The target is a Fido domain-containing protein from an Actinomycetes bacterium, possibly just one domain of it. The site is mostly helical, with hydrophobic patches bordered by polar side chains.

Target sequence: MSSDPRIRYIDIEDIASLIAHLGIGPIRDVGLIESSLHRPRAVVFGMETYPDLLEKAAALLHSLARNHALFDGNKRIAWASMVLFLRLNGLRVRANTLENLEFMLECARGDLELEQITDWLREHSDPVA

The starting binder, a 63-residue minibinder: MREELRKEYEEELKKAREEAKNEEAKEKVKKFGEEAFEKLAKLYEKPIFKYFDFEDIIAILLL

Predicted structure:
């Protein structure tokens, strides 16, 4: 499942493109960006920490939304990166504008733990038709 | 096509403004209007944003 070698991950070039087009940033700490991009692939004691695709998406979102890697636009880069990650892997967010907005505000405030973020994604993610 | 996109945008934001209960969300949706639509239309011109649904991009603009 989550060890599928066909999983496509966000890289620094994707982040740079999103930053440029959204007019956010600049990057405050490139090490934090790289740490966030690696989290979905994290392995501890030979086991993936986030084996499920939606757990990987949640880990990416949670890290970028909270680690302050950019001077400006941390919520926007977190959301955009997570959406792109899902789309590269055949999934899309299925929620209206208000649901998306309120979810991200809760994430950024620290009101949601990683498990709760994963649960939200399970309820609001569909295969791309 | 651009006029249809504008109509969908205005309809979505009107709905969000009427339904928002969270105070931070209310503040965010009140601040967006004509300028946000111009940004949305410009973003849709970029290849990377073709992977995003309309609701995804509006959320970016409101955040």
């Amino acid at each position: 499942m989550s060890s599928d070698p066909r999983i496509r991950y966000i890289d620094i070039e994707d982040i740079a493109s999103l930053i440029a087009h959204l007019g956010i940033g600049p990057i405050r700490d490139v090490g934090l960006i790289e740490s966030s991009l690696h989290r979905p692939r994290a392995v501890v004691f030979g086991m993936e920490t986030y084996p499920d695709l939606l757990e990987k998406a949640a880990a990416l979102l949670h890290s970028l939304a909270r680690n302050h890697a950019l001077f400006d636009g941390n919520k926007r880069i977190a959301w955009a990166s997570m959406v792109l990650f899902l789309r590269l892997n055949g999934l899309r967010v299925r929620a209206n504008t208000l649901e998306n907005l309120e979810f991200m505000l809760e994430c950024a405030r620290g009101d949601l733990e990683l498990e709760q973020i994963t649960d939200w994604l399970r309820e609001h993610s569909d295969p791309v038709a | 096509m651009r006029e249809e996109l504008r109509k969908e945008y205005e309809e979505e934001l009107k709905k969000a403004r009427e339904e928002a209960k969270n105070e931070e969300a209310k503040e965010k949706v009140k601040k967006f209007g004509e300028e946000a639509f111009e940004k949305l239309a410009k973003l849709y011109e970029k290849p990377i944003f073709k992977y995003f649904d309309f609701e995804d991009i509006i959320a970016i603009l409101l955040l």

All structures and outcomes here come from computation, not experiment. Each step makes two mutations in the parent sequence, the best binder so far, and is judged against it. The parent stays unless a replacement is noted.

## Step 1

Are phenylalanine 49 to tyrosine and glutamate 55 to threonine harmful or helpful to the predicted complex? Harmful. Phe49 rests against target Leu18, His21 and Leu22, whereas Tyr49 finds no stable contact, perhaps because its hydroxyl suits that greasy patch poorly. Thr55 adds a hydrogen bond to the backbone of target Ala95.

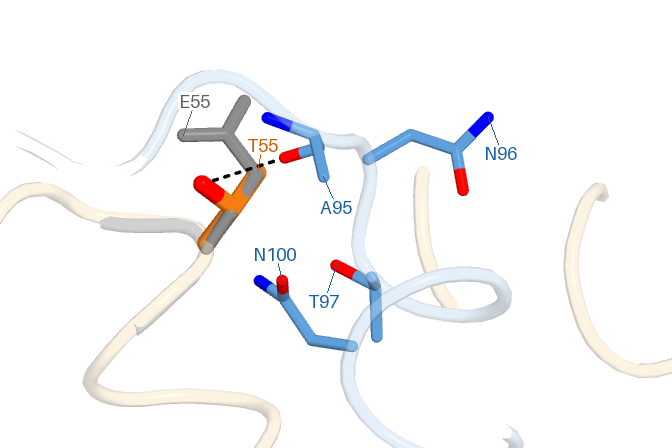
Glutamate 55 to threonine near target Ala95 and Asn100, with the old side chain gray, the new one orange and target residues blue. Dashes in these pictures mark polar contacts in a single prediction; the text goes by what most predictions agree on, which may be fewer bonds.

## Step 2

How is predicted binding affected by isoleucine 48 to leucine and leucine 62 to glycine? Very negatively. Ile48 touches target Leu18 and Leu84, and Leu62 touches target Leu101; the variant cannot be placed reliably. Glycine removes a hydrophobic side chain and may loosen the helix, but either mutation could be responsible.

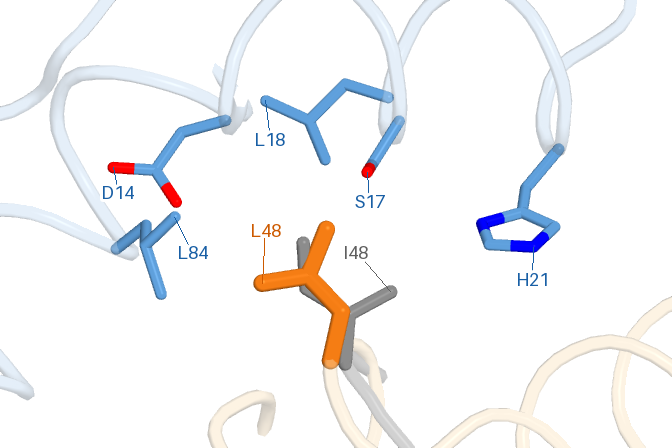
Isoleucine 48 to leucine, with target Leu18 and Leu84.

## Step 3

Up, down or flat: predicted binding after asparagine 22 to phenylalanine and aspartate 53 to glutamate? Sharply down. Asn22 only grazes the target, while Asp53 forms salt bridges with target Arg87 and Arg92. Glutamate keeps the charge, and with no trustworthy model of the new complex, the cause remains open.

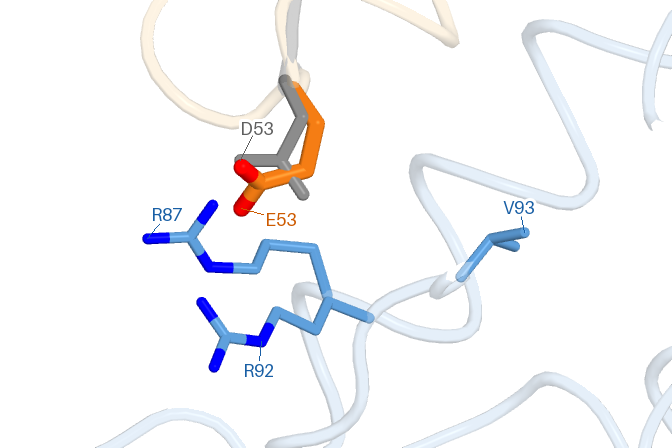
Aspartate 53 to glutamate, with target Arg87 and Arg92.

## Step 4

Do lysine 46 to glutamate and aspartate 53 to serine harm or help the modelled complex? Neither; they are roughly neutral. Glu46 still leans on target His21 and adds a hydrogen bond to it. Ser53 gives up both salt bridges, so these are either dispensable or compensated for.

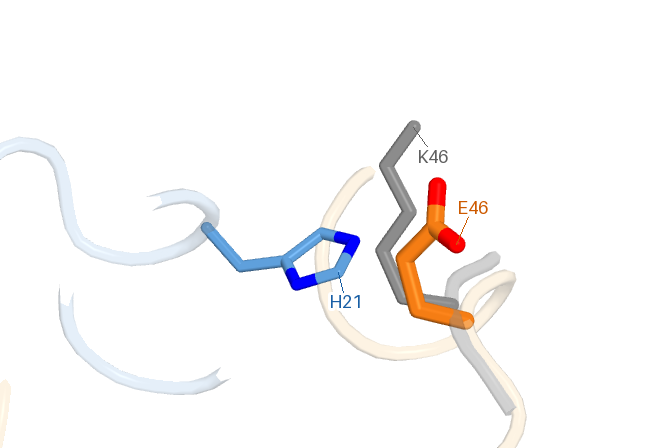
Lysine 46 to glutamate, with target His21.

## Step 5

What happens to expected binding with lysine 46 to serine and isoleucine 60 to threonine? Very little. Ser46 almost loses target His21. Ile60 sits among target Leu22, Arg76, Trp79 and Ala80; the smaller Thr60 keeps the first two and hydrogen-bonds to Trp79, which may offset the lost packing.

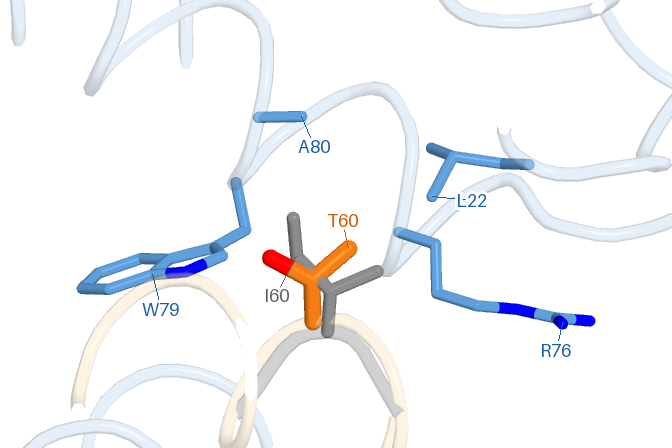
Isoleucine 60 to threonine, with target Leu22, Arg76, Trp79 and Ala80.

## Step 6

Does predicted binding rise, fall or hold after phenylalanine 54 to isoleucine and isoleucine 60 to leucine? It rises, and this becomes the parent sequence. Position 54 has no lasting target contact either way, and Leu60 meets the same four residues as Ile60. Leucine may fit the pocket or its own helix better, but the contacts do not settle it.

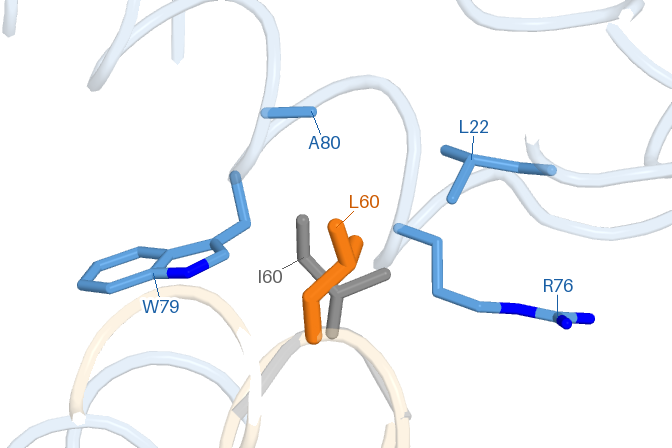
Isoleucine 60 to leucine, with target Leu22, Arg76, Trp79 and Ala80.

## Step 7

Are glutamate 55 to methionine and leucine 60 to arginine harmful or helpful to the computed complex? Very harmful. Glu55 contacts target Asn96 and Asn100 and Leu60 occupies its pocket, but the variant has no convincing placement. A long, positive side chain in a largely hydrophobic pocket beside target Arg76 is the likelier culprit.

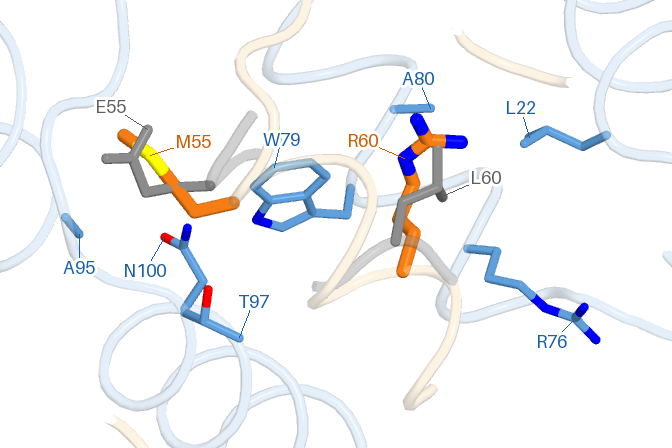
Leucine 60 to arginine and glutamate 55 to methionine, with target Arg76, Trp79 and Asn100.

## Step 8

How does predicted binding respond to glutamate 12 to methionine and phenylalanine 49 to tryptophan? Negatively. Met12 cannot make Glu12's hydrogen bonds to target Thr97. Trp49 keeps its partners and hydrogen-bonds to target His21, but binder Leu43 and Ile48 lose contact with target Leu22 and Leu18, respectively, suggesting that the larger ring crowds them.

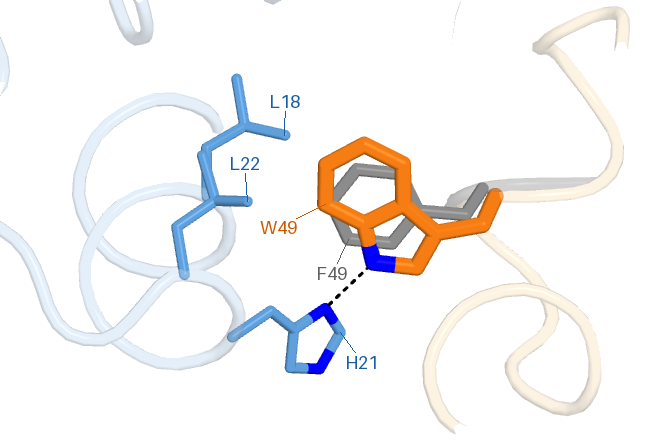
Phenylalanine 49 to tryptophan, with target Leu18, His21 and Leu22.

## Step 9

Up, down or flat: modelled binding after isoleucine 48 to tyrosine and glutamate 55 to asparagine? Flat. Tyr48 spreads further across the target and hydrogen-bonds to its Asp14, while Asn55 adds hydrogen bonds to target Ala95 and Thr97. Binder Tyr51 and Phe52 lose some packing, which may cancel the gains.

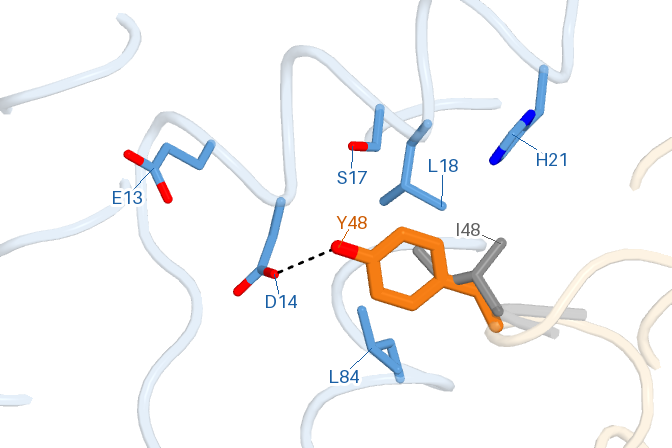
Isoleucine 48 to tyrosine, with target Asp14, Leu18 and His21.

## Step 10

Do alanine 25 to isoleucine and lysine 50 to arginine harm or help the predicted complex? They help, giving a new parent sequence. Where Ala25 hardly reaches, Ile25 presses against target Leu101, Glu102 and Leu105. Arg50 merely brushes target Arg87, so the added hydrophobic packing is the more plausible explanation.

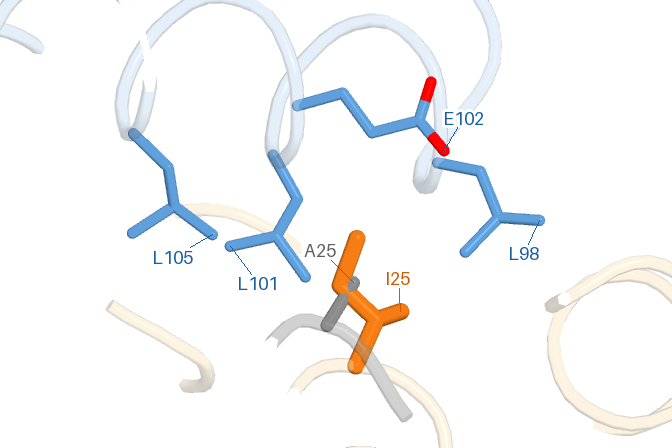
Alanine 25 to isoleucine, with target Leu101, Glu102 and Leu105.

## Step 11

How is expected binding affected by glutamate 12 to tyrosine and glutamate 55 to threonine? It isn't, really. Tyr12 loses the hydrogen bonds to target Thr97, so these appear expendable here. Thr55 leaves target Asn96 but keeps the backbone hydrogen bond to target Asn100.

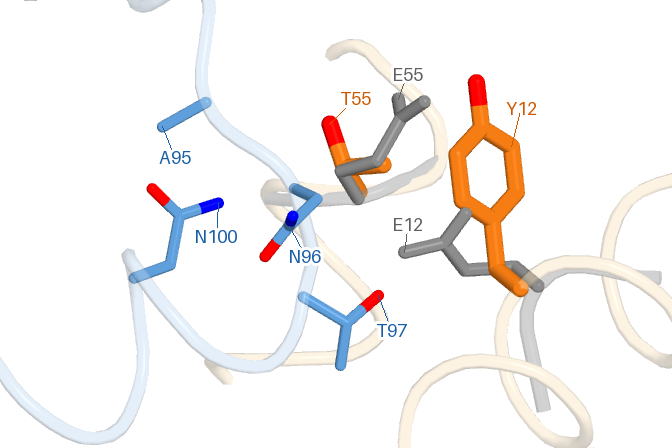
Glutamate 55 to threonine and glutamate 12 to tyrosine, with target Asn96, Thr97 and Asn100.

## Step 12

Which way does predicted binding go after glutamate 55 to glycine and leucine 63 to tyrosine? Down. Gly55 loses the hydrogen bond to target Asn100 and may make its helix less stable. Unlike Leu63, Tyr63 misses target Trp79, reaching Arg76 and Ala108 instead. Either loss could matter.

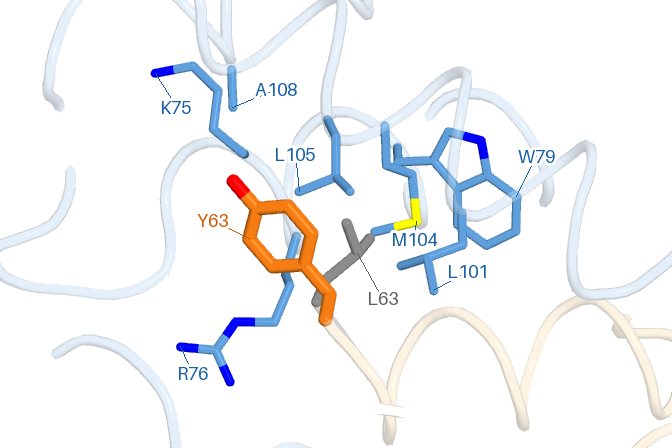
Leucine 63 to tyrosine, with target Arg76, Trp79 and Ala108.

## Step 13

Are leucine 60 to phenylalanine and leucine 62 to methionine harmful or helpful to the modelled complex? Very harmful. Met62 keeps target Leu101 and adds Thr97, but Phe60 loses target Trp79 and Ala80. Binder Asp56 and Leu63 also let go of that tryptophan, as though the ring were too bulky for the pocket.

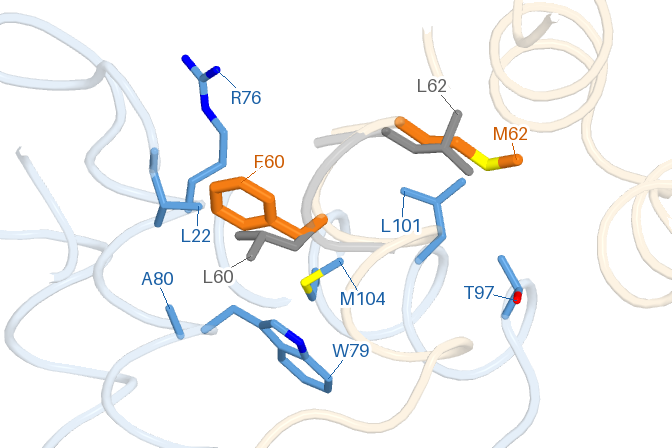
Leucine 60 to phenylalanine and leucine 62 to methionine, with target Trp79, Ala80 and Leu101.

## Step 14

How is predicted binding affected by glutamate 12 to tyrosine and phenylalanine 49 to tyrosine? Very negatively. Tyr12 drifts off target Thr97, and Tyr49 loses target Leu22. Since Tyr12 is tolerated in step 11, suspicion falls on the new hydroxyl at position 49.

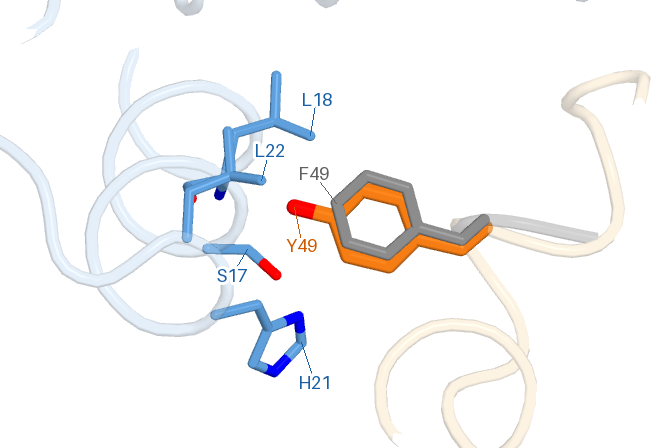
Phenylalanine 49 to tyrosine, with target Ser17, Leu18, His21 and Leu22.

## Step 15

Up, down or flat: computed binding after lysine 28 to tryptophan and phenylalanine 49 to tyrosine? Far down. Neither Lys28 nor Trp28 holds a target contact here, though binder Ala16 and Ala20 slip off target Leu98. Tyr49 again misses target Leu22, and its poor showing with different companion mutations strengthens the case against it.

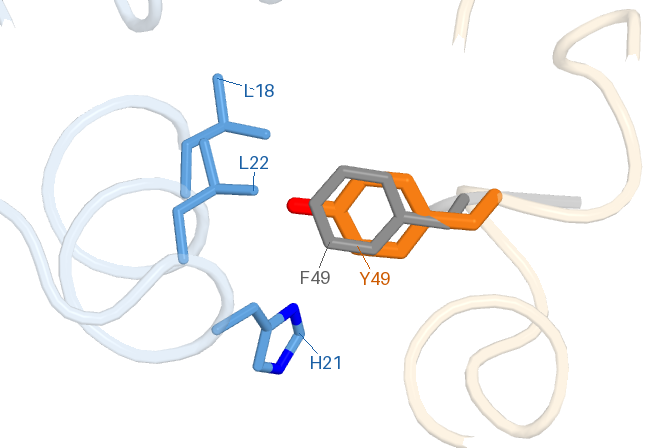
Phenylalanine 49 to tyrosine, with target Leu18, His21 and Leu22.

## Step 16

Do isoleucine 25 to methionine and leucine 60 to isoleucine harm or help the predicted complex? Neither, to speak of. Met25 trades target Leu105 for Leu98, and Ile60 keeps its pocket except for target Ala80. Both remain flexible or compact hydrophobic groups, and the result cautions against crediting Leu60 alone for step 6.

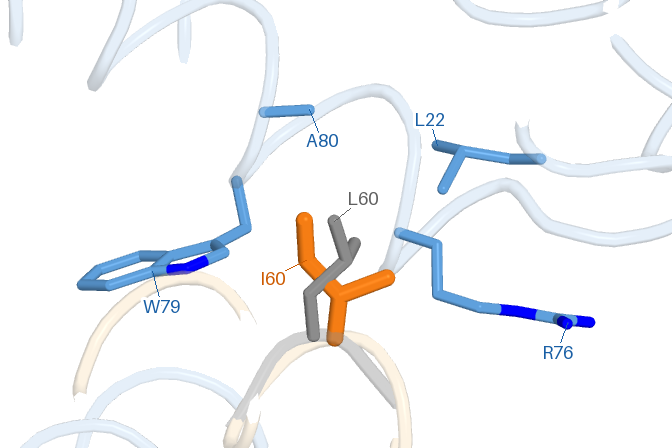
Leucine 60 to isoleucine, with target Leu22, Arg76, Trp79 and Ala80.

## Step 17

How is modelled binding affected by valine 29 to leucine and tyrosine 51 to glycine? Positively, and this becomes the parent sequence. Position 29 skims target Leu98 as before. Gly51 gives up Tyr51's packing on target Leu84, Arg87 and Leu88 and its backbone hydrogen bond to Arg87. The contacts do not explain the gain; perhaps glycine relaxes the loop, or Leu29 steadies the binder.

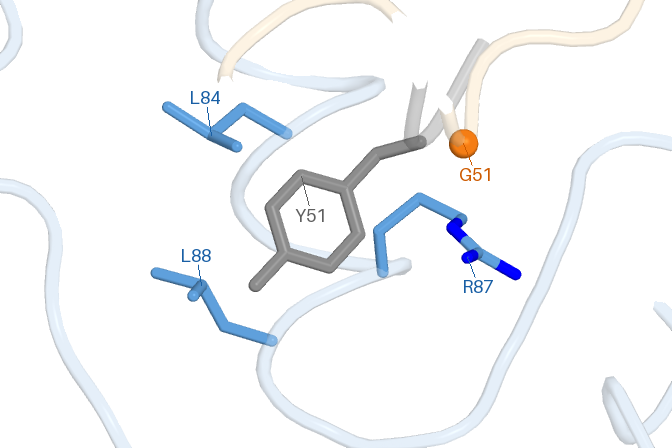
Tyrosine 51 to glycine, with target Leu84, Arg87 and Leu88.

## Step 18

Does expected binding rise, fall or hold after lysine 39 to arginine and aspartate 56 to glutamine? It falls. Arg39 gains a hydrogen bond to the backbone of target Leu22 but brings positive charge close to target Arg76. Gln56 swaps Asp56's backbone hydrogen bond with target Trp79 for a bond to target Val93. Repulsion or that rearrangement could be responsible.

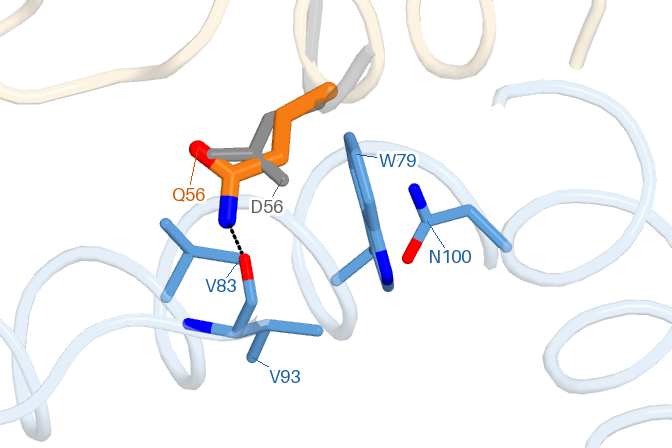
Aspartate 56 to glutamine, with target Trp79, Val83 and Val93.

## Step 19

Are alanine 16 to valine and alanine 59 to proline harmful or helpful to the predicted complex? Neither; they are roughly neutral. Val16 keeps target Leu98 and adds Thr97, while Pro59 exchanges target Asn100 for Trp79, Thr97 and Leu101. Proline's tendency to strain helices may offset the extra packing.

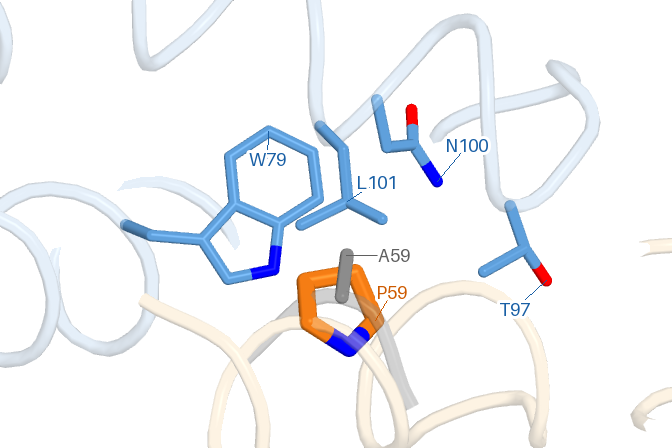
Alanine 59 to proline, with target Trp79, Thr97, Asn100 and Leu101.

## What the target asks of a binder

The best design carries the mutations of steps 6, 10 and 17: Ile25, Leu29, Arg50, Gly51, Ile54 and Leu60. It is predicted to bind far better than the start, with a confidently modelled interface.

Final sequence: MREELRKEYEEELKKAREEAKNEEIKEKLKKFGEEAFEKLAKLYEKPIFRGFDIEDIIALLLL

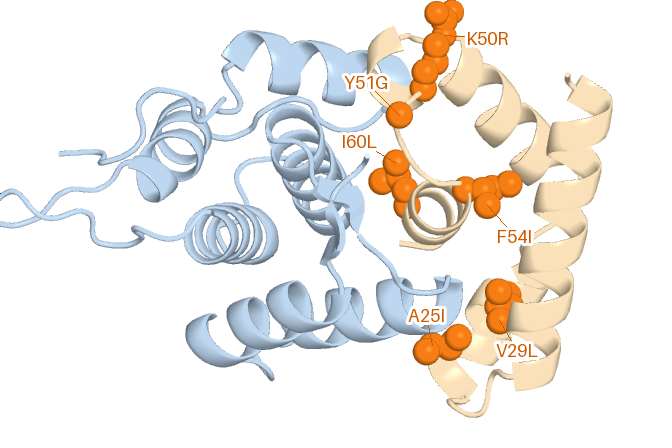
The final complex, with the target pale blue, the binder pale orange and side chains that differ from the start as orange spheres.

The predictions favor hydrophobic side chains of the right size: phenylalanine at binder position 49 against target Leu18, His21 and Leu22; leucine or isoleucine at 60 beside target Trp79; and isoleucine or methionine at 25 against target Leu101. Binder Ile48, Phe52, Leu62 and Leu63 complete the packing, and Asp56 supplies a backbone hydrogen bond to target Trp79. Positions 46 and 55 accept several polar side chains, and extra hydrogen bonds do not reliably pay.

Because the mutations come in pairs, the warnings are inferences. The predictions argue against tyrosine or tryptophan at binder position 49, arginine or phenylalanine at 60, glycine at helical positions 55 and 62, and positive charge close to target Arg76.